# Designing a minibinder against a *Microbacterium imperiale* adhesin domain

An exposed β-strand poses a double chemical problem. Its backbone amides and carbonyls need hydrogen-bond partners in the proper register, while its side chains, some oily and some charged, need compatible neighbours. The site considered here, on an adhesin domain-containing protein from *Microbacterium imperiale*, presents two such strands and their adjoining loops.

Target sequence: MCVAGVVALRGSDTDLSFSGECDRVEIEGAGLDVDLSDARVATVVVRGDRIEVDLADVDALEVTGQAADIDADMIGSLSVAGDRNVVDGDEISAVSVSGNDNRVHADRLGSVEQAGDRNDIRPD

Starting 64-residue binder: KLKVEFFKNGEKLKPELKKDSVEIDLTEPGTYILRIYDKKKGGKLILEVTITIKSKFRLKVKLK

Computed backbone of the complex, before any changes:
Amino acid sequence: MCVAGVVALRGSDTDLSFSGECDRVEIEGAGLDVDLSDARVATVVVRGDRIEVDLADVDALEVTGQAADIDADMIGSLSVAGDRNVVDGDEISAVSVSGNDNRVHADRLGSVEQAGDRNDIRPD
Amino acid sequence: KLKVEFFKNGEKLKPELKKDSVEIDLTEPGTYILRIYDKKKGGKLILEVTITIKSKFRLKVKLK
């Protein structure tokens, strides 16, 4: 079905930018700064620590780890698992958060499911 | 300077290198691997990008 258009990043302390269209981008590591704001990506997966990502629109965003900092325009479904992750968007249609001290803000925020402590999930 | 390996379908290629960045236009379908090593850290691998594309795709990788 959809095997093409996959980008897998593994590394640390590096800035990257992408343009074009891609089905899936997987980001794993520490201290990565990834600019996808000029790209069209259906699914973005972030795993690790202190990863920053700039997005435009994304159908699905999955974050696992610590201290991610992600900005987007529109997110269809957002899944956050871990601690101290921050996600800001213009619109997020569905959010699932597990863990502690996570922050999810959007101008328009749809459904929210959360577990854990001290999470801040609300519209701006 | 950057130490870089770049492969298309397992075949080693030479990408265009700039002082602190690598820019790659991927115009054909295939599986591509880009590996970047840090000379200051004893040649340690610092970044690996694996790209599988069906059609035209542009990738620009800029390192700090």

All structures and binding outcomes here come from computational prediction, and none is measured.

In the starting model, binder strand 4 runs along target G5 to S12, and binder strand 5 lies along the stretch around target L16 and F18. Each candidate is made from, and compared with, the best design so far, called the parent sequence. Residues belong to the binder unless marked as the target's.

## Candidate 1: I51->M and T52->D

In strand 4, I51 rests against target V7, and the backbone of T52 hydrogen-bonds with target G5 and V6. The prediction is that these substitutions strengthen binding greatly, and both enter the parent sequence.

M51 still meets target V7, while D52 pairs only with target V6. Flexible methionine may fit the valine better, but the contacts neither explain so large a gain nor show which substitution supplies it.

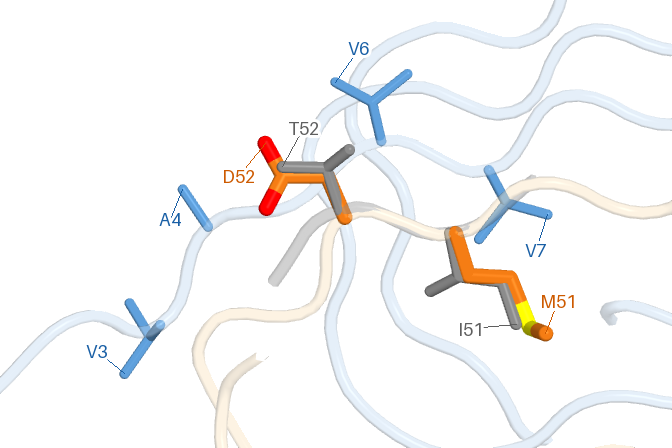
I51->M and T52->D beside target V3, A4, V6 and V7, with old side chains gray, new ones orange and target residues blue. The close-ups each come from a single predicted structure, whose polar contacts are dashed; only those that persist from model to model count as bonds in the text.

## Candidate 2: T50->I and K64->R

T50, in strand 4, hydrogen-bonds to the backbone of target A8. The terminal K64 lies along target D13 to D15, forming a salt bridge with the latter. With both substitutions in place, the binder is predicted to outperform the parent sequence, and so replaces it.

I50 keeps the backbone pairing. R64 gives up a backbone bond to target D13 but forms salt bridges with both target D13 and D15, and retains a hydrogen bond to target G31. Its broad guanidinium group plausibly suits the paired carboxylates, though isoleucine may also contribute.

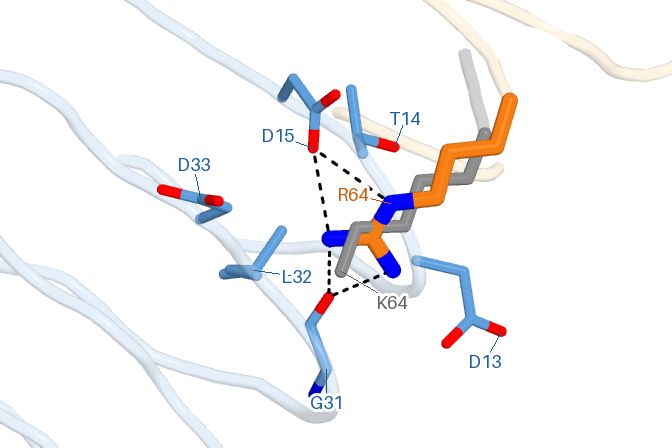
K64->R near target D13, T14, D15 and G31.

## Candidate 3: E48->D and R64->K

E48, in strand 4, holds target R10 through both backbone pairing and a salt bridge, while R64 engages target D13 and D15. These substitutions make predicted binding weaker and are dropped.

D48 keeps the backbone bond, but the salt bridges at both positions disappear. Charge is conserved, so reach and geometry probably matter.

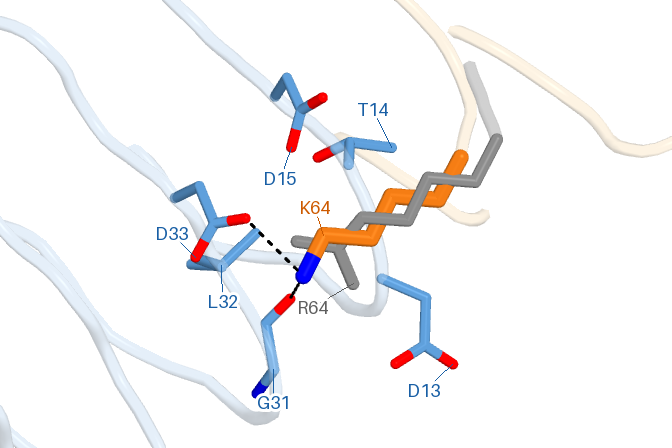
R64->K near target D13, T14, D15 and G31.

## Candidate 4: S55->F and V61->L

Loop residue S55 grazes target E21, and V61 in strand 5 sits against target L16. This pair is expected to weaken binding, so the parent sequence stays.

F55 reaches target V3 and A4, L61 adds target T14, and R64 loses its salt bridge to target D13. Extra contact need not mean a better fit, since bulk may strain the strand pairing.

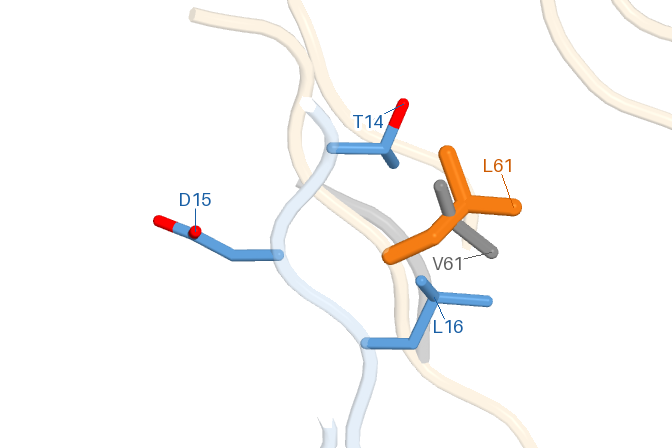
V61->L beside target T14, D15 and L16.

## Candidate 5: I53->H and R58->L

I53 in strand 4 brushes target V7, and R58 in strand 5 pairs with the backbone of target S19. With these substitutions, the modelled binder falls far below the parent sequence and is set aside.

L58 keeps the pairing and H53 only skims target A4. K54 loses contact with target A4, and R64 its bridge to target D13. Polar histidine may unsettle the adjacent loop, although a cost from L58 cannot be excluded.

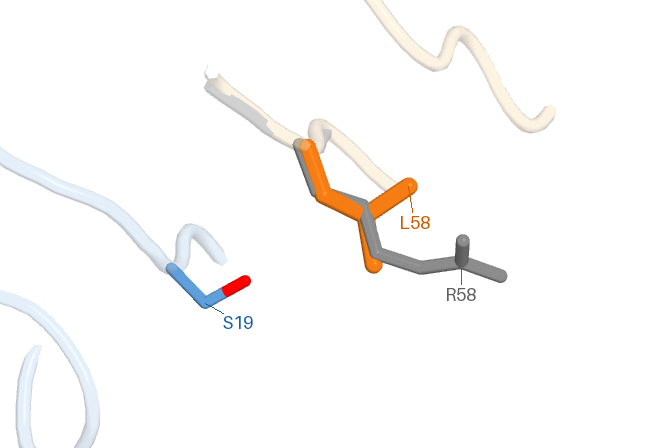
R58->L opposite target S19.

## Candidate 6: K54->R and L59->Q

Loop residue K54 leans on target V3 and A4, and L59 in strand 5 meets target F18. The substitutions make computed binding much weaker and are not kept.

R54 retains only target V3, and the bridge from R64 to target D13 opens. Q59 still touches target F18, but a polar amide is probably a poor neighbour for that ring.

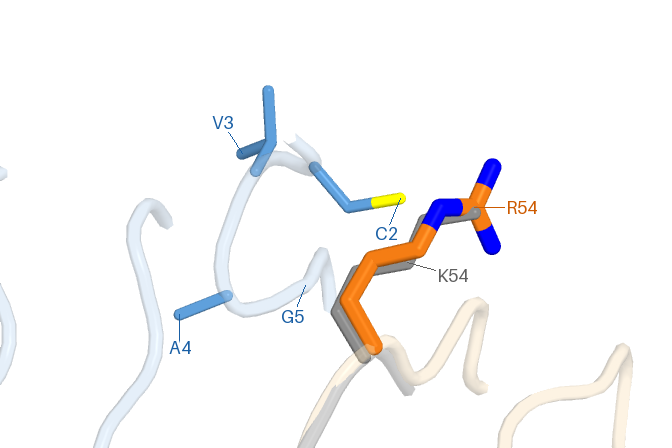
K54->R beside target C2 to G5.

## Candidate 7: L13->V and K54->N

L13 lies in a loop with no lasting target contact, whereas K54 touches target V3 and A4. The prediction is that binding stays about the same, and the parent sequence is retained.

V13 remains off the interface. N54 hydrogen-bonds to the backbone of target V3 and A4, and S55 to that of target E21, while R64 loses its bridge to target D13. Gains and losses may roughly cancel.

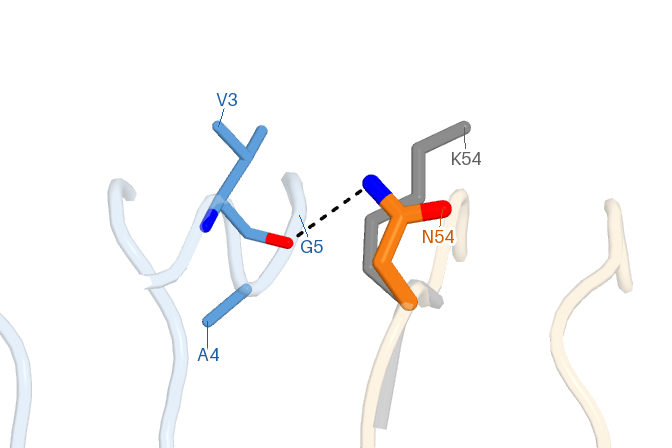
K54->N beside target V3, A4 and G5.

## Candidate 8: L59->Y and V61->G

L59 and V61 share a face of strand 5, covering target F18 and L16 respectively. With both replaced, the binder is predicted to do far worse than the parent sequence and is discarded.

No reliable bound arrangement emerges, so new contacts cannot be read. Tyrosine may crowd the interface, while glycine removes a nonpolar side chain and tends to loosen strands.

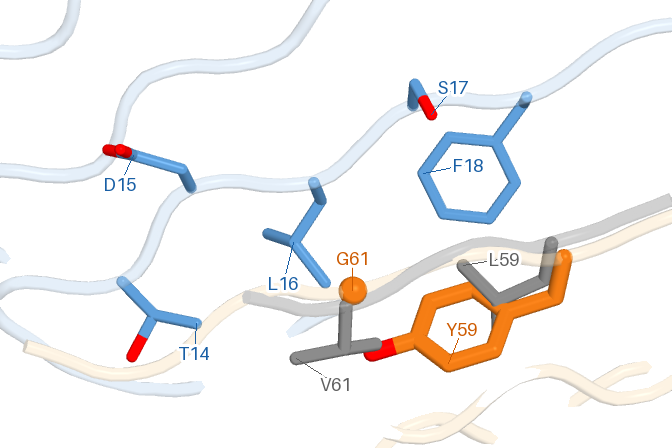
L59->Y and V61->G with target T14 to F18.

## Candidate 9: E48->Y and L59->Q

E48 forms a salt bridge with target R10, and L59 lies against target F18. These substitutions make modelled binding far weaker, and neither is kept.

Y48 preserves only the backbone pairing, and Q59 now hydrogen-bonds to the backbone of target E21. F57 leaves target V7 and F18, and R64 loses its bridge to target D13. The pattern suggests a shifted strand 5 and a disrupted hydrophobic cluster.

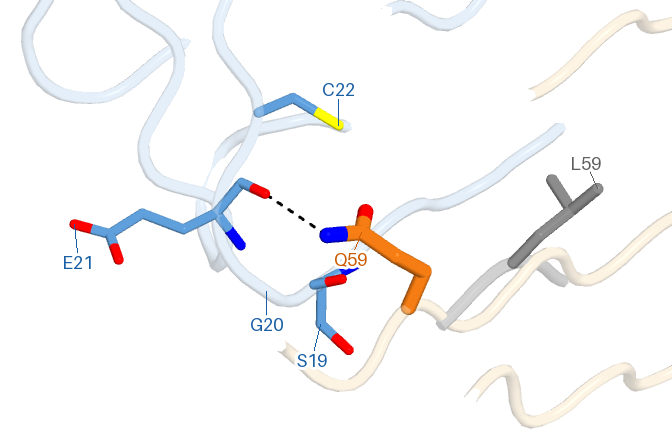
L59->Q near target S19 to C22, with the old binder superimposed on the new pose.

## Candidate 10: K3->R and D52->N

K3 in strand 1 has no persistent target contact, and D52 pairs with the backbone of target V6. Binding is expected to remain essentially unchanged, so the parent sequence stands.

R3 stays uninvolved and N52 keeps the pairing, which suggests that position 52 needs no negative charge. The bridge from R64 to target D13 is lost here too, so its loss alone is unlikely to explain large declines.

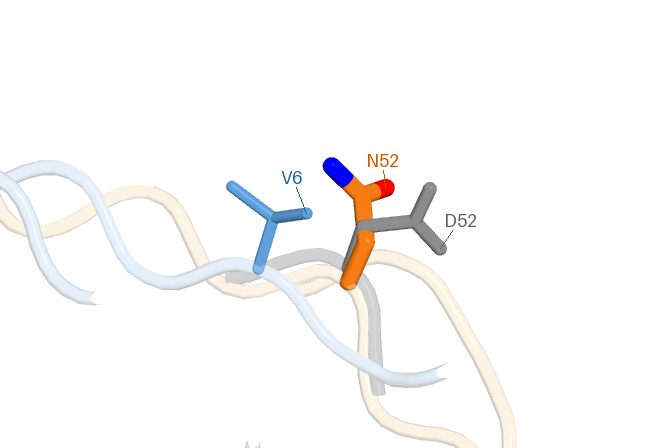
D52->N opposite target V6.

## Candidate 11: I46->S, I50->W and K62->R

I46, I50 and K62 make backbone hydrogen bonds with target S12, A8 and D15 respectively. With all three replaced, the binder is predicted to trail the parent sequence by a wide margin and is dropped.

Those bonds persist, W50 adds contact with target A8, and R64 loses its bridge to target D13. The contacts explain little. Removing two β-branched isoleucines may destabilize strand 4.

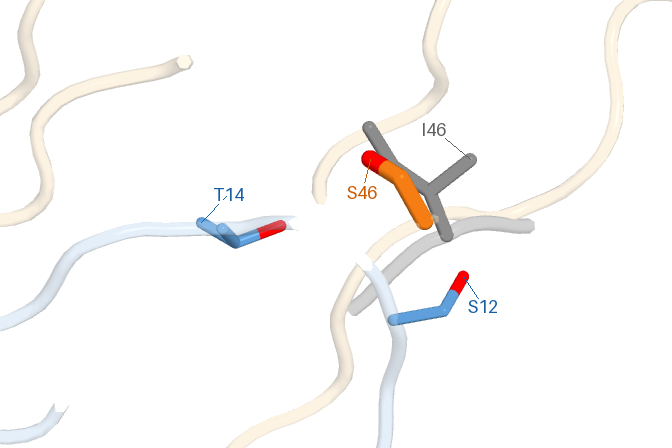
I46->S near target S12 and T14.

## Candidate 12: E48->D, I50->Q and R64->N

E48 and R64 form salt bridges to target R10 and target D13 and D15, while I50 pairs with target A8. The substitutions make predicted binding weaker, leaving the parent sequence in place.

D48 and Q50 keep their backbone bonds, but D48 loses the salt bridge and N64 scarcely reaches the target aspartates. Lost charge pairing is again a likely cause.

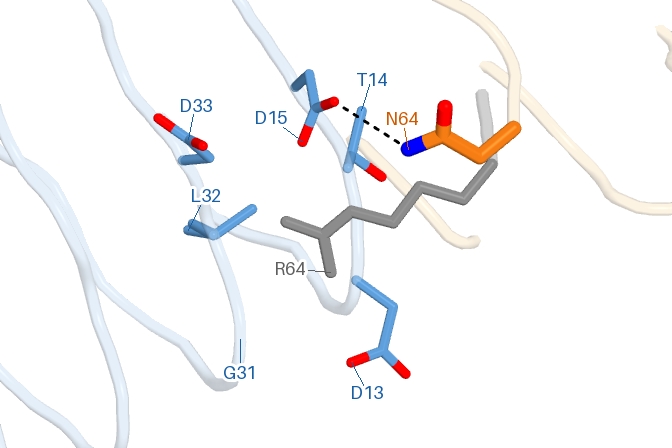
R64->N near target D13, T14, D15 and G31.

## Candidate 13: E48->W and R64->Y

Here aromatic residues replace the charged partners of target R10, D13 and D15. The prediction is that this weakens binding greatly, and the pair is rejected.

W48 lies against target R10, and Y64 touches and hydrogen-bonds to target D15. These neutral contacts apparently cannot stand in for salt bridges.

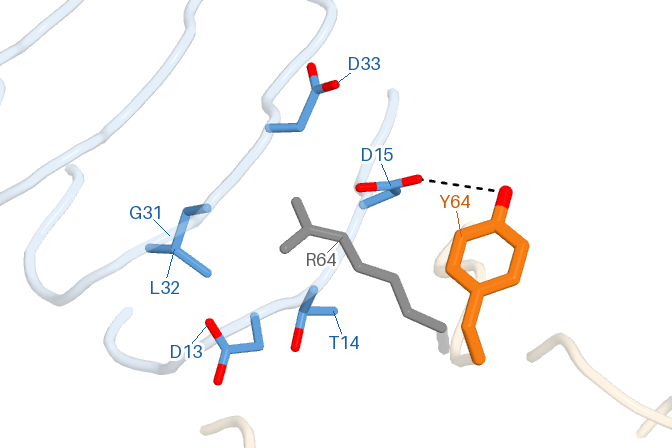
R64->Y near target D13, T14, D15 and G31.

## Candidate 14: K54->I and K62->N

K54 contacts target V3 and A4, and K62 in strand 5 pairs with the backbone of target D15. With these substitutions, the modelled binder underperforms the parent sequence and is not retained.

Both new residues keep those contacts, which leaves the decline unexplained. Asparagine's low strand propensity, or less positive charge near an acidic patch, could contribute.

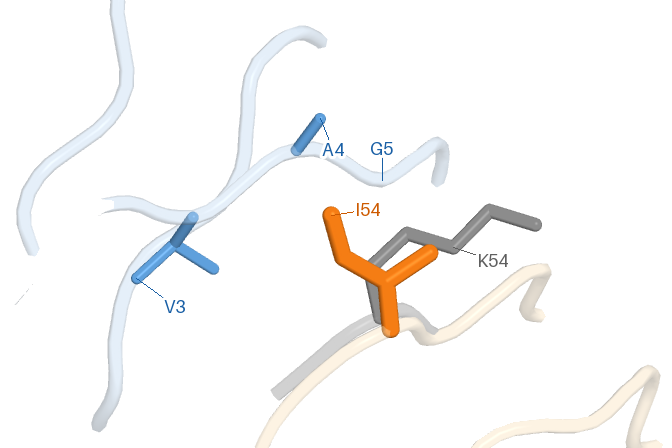
K54->I beside target V3, A4 and G5.

## Candidate 15: L47->F and V61->H

L47 in strand 4 and V61 in strand 5 converge on target L16. Replacing them makes computed binding far weaker, so both stay as they were.

The binder can no longer be placed with confidence. Two rings, one of them polar, may simply not fit around the target leucine.

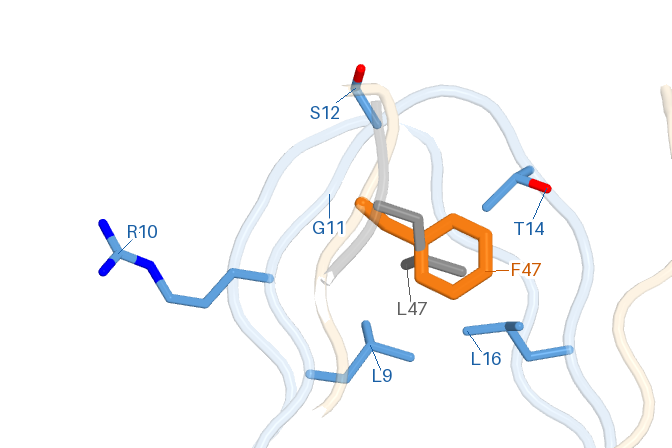
L47->F with target L9 to S12, T14 and L16.

## Candidate 16: R58->K and K60->H

In strand 5, R58 and K60 pair with the backbone of target S19 and S17 respectively. The substitutions are expected to leave binding about the same and are not adopted.

Both pairings survive. These positions seem to work mainly through their backbones, at least among the polar residues compared here.

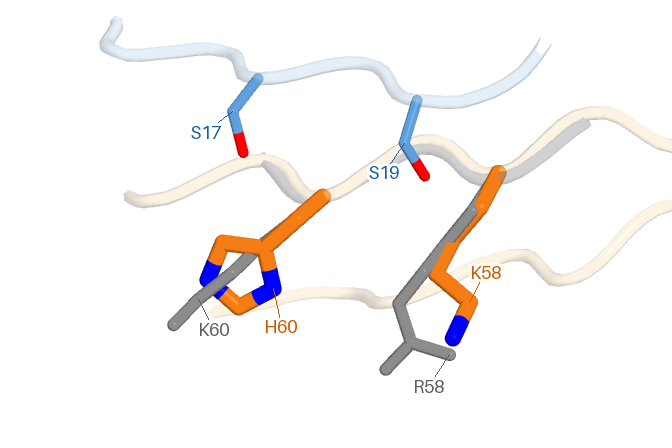
R58->K and K60->H opposite target S19 and S17.

## Candidate 17: P15->V, K54->N and K56->P

All three positions lie in loops. P15 has no stable target contact, K54 meets target V3 and A4, and K56 grazes target G20 and E21. With these substitutions, the binder is predicted to outperform the parent sequence and takes its place.

N54 keeps those neighbours and hydrogen-bonds to the backbone of target C2, while S55 bonds to that of target E21. V15 and P56 add no contacts. Because K54->N brings no net gain in candidate 7, its companions probably matter, perhaps through proline stiffening the loop.

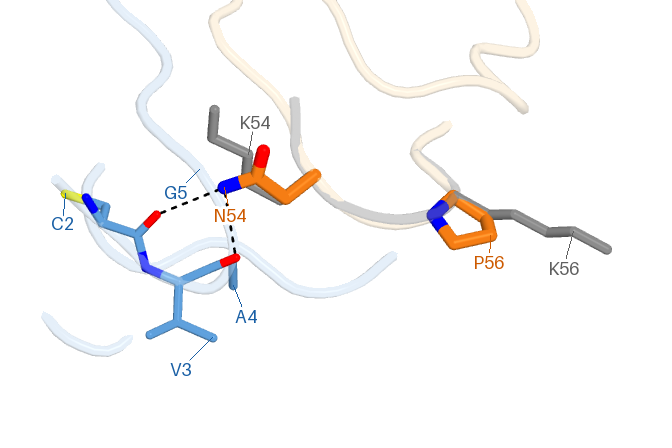
K54->N and K56->P with target C2 to G5.

## Candidate 18: N54->I and L59->F

N54 hydrogen-bonds to target C2 and touches target V3 and A4, while L59 meets target F18. These substitutions make predicted binding much weaker and are dropped.

I54 keeps the nonpolar contacts but loses the hydrogen bond, and S55 releases target E21. F59 still meets target F18. A loosened loop, a crowded ring or both could be responsible.

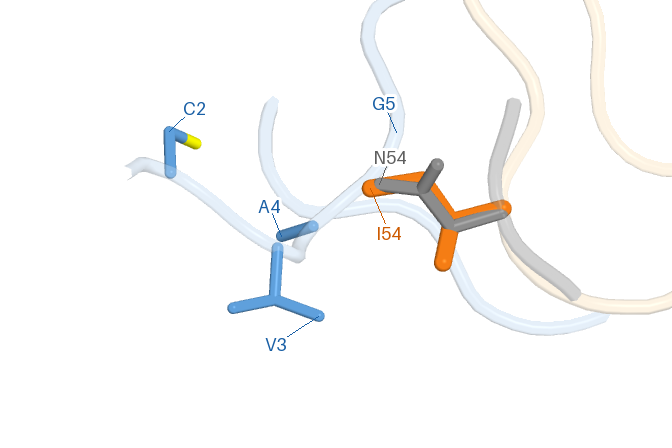
N54->I beside target C2 to G5.

## Candidate 19: G30->A and L59->A

G30 in strand 3 has no regular contact with the target, and L59 rests on target F18. The prediction is that binding hardly changes, and the parent sequence is kept.

A30 stays off the interface. A59 still touches target F18, and V49 now joins it, possibly compensating for the lost volume. Position 59 thus seems to accept a small nonpolar residue more readily than a polar or aromatic one.

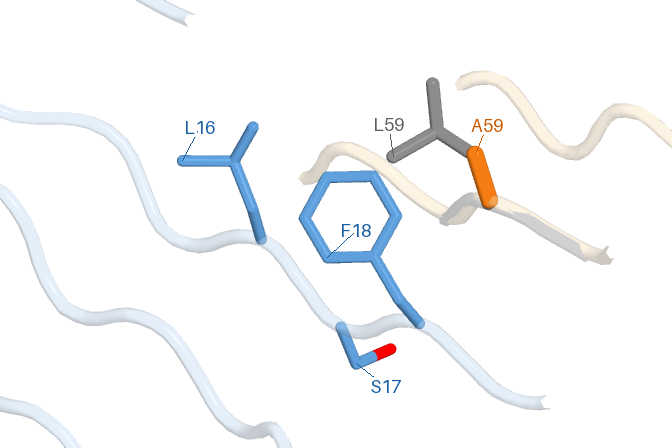
L59->A beside target L16, S17 and F18.

## The resulting design

Candidate 17 is the best overall, with a confidently modelled interface and far better predicted binding than the start. It carries P15->V, T50->I, I51->M, T52->D, K54->N, K56->P and K64->R.

Final sequence: KLKVEFFKNGEKLKVELKKDSVEIDLTEPGTYILRIYDKKKGGKLILEVIMDINSPFRLKVKLR

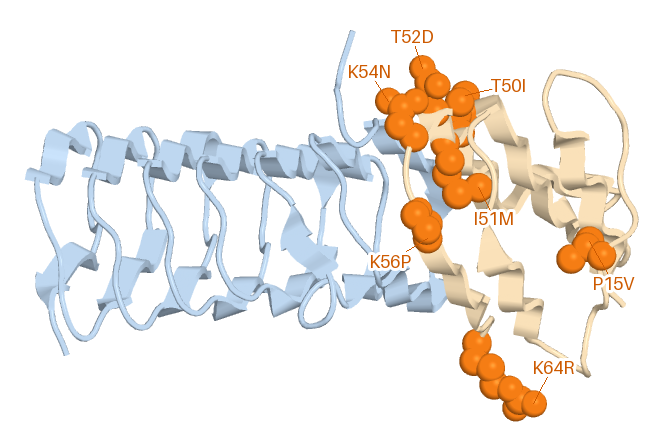
The final complex, with the target pale blue, the binder pale orange and side chains that differ from the start as orange spheres.

## What this target wants from a binder

The predictions favor two binder strands paired with the target's backbone. Positions 46, 48, 50 and 52 meet target S12, R10, A8 and V6, while positions 58, 60 and 62 meet target S19, S17 and D15. Some polar exchanges appear tolerated at 52, 58 and 60.

Between the strands, they favor a closely fitted nonpolar layer: L47 and V61 on target L16, V49 on target L9, M51 and F57 on target V7, and leucine or alanine at 59 against target F18. Around it, they favor long charged side chains, with glutamate at 48 for target R10 and arginine at 64 for target D13 and D15. In the connecting loop, the favored combination is N54, S55 and P56, of which the first two hydrogen-bond to target backbone.

Most of these preferences are inferred from substitutions made together. With that caution, the predictions argue against shortening or neutralizing 48 and 64, placing glutamine or an aromatic ring at 59, changing the size of the residues around target L16, and stripping strand 4 of its isoleucines.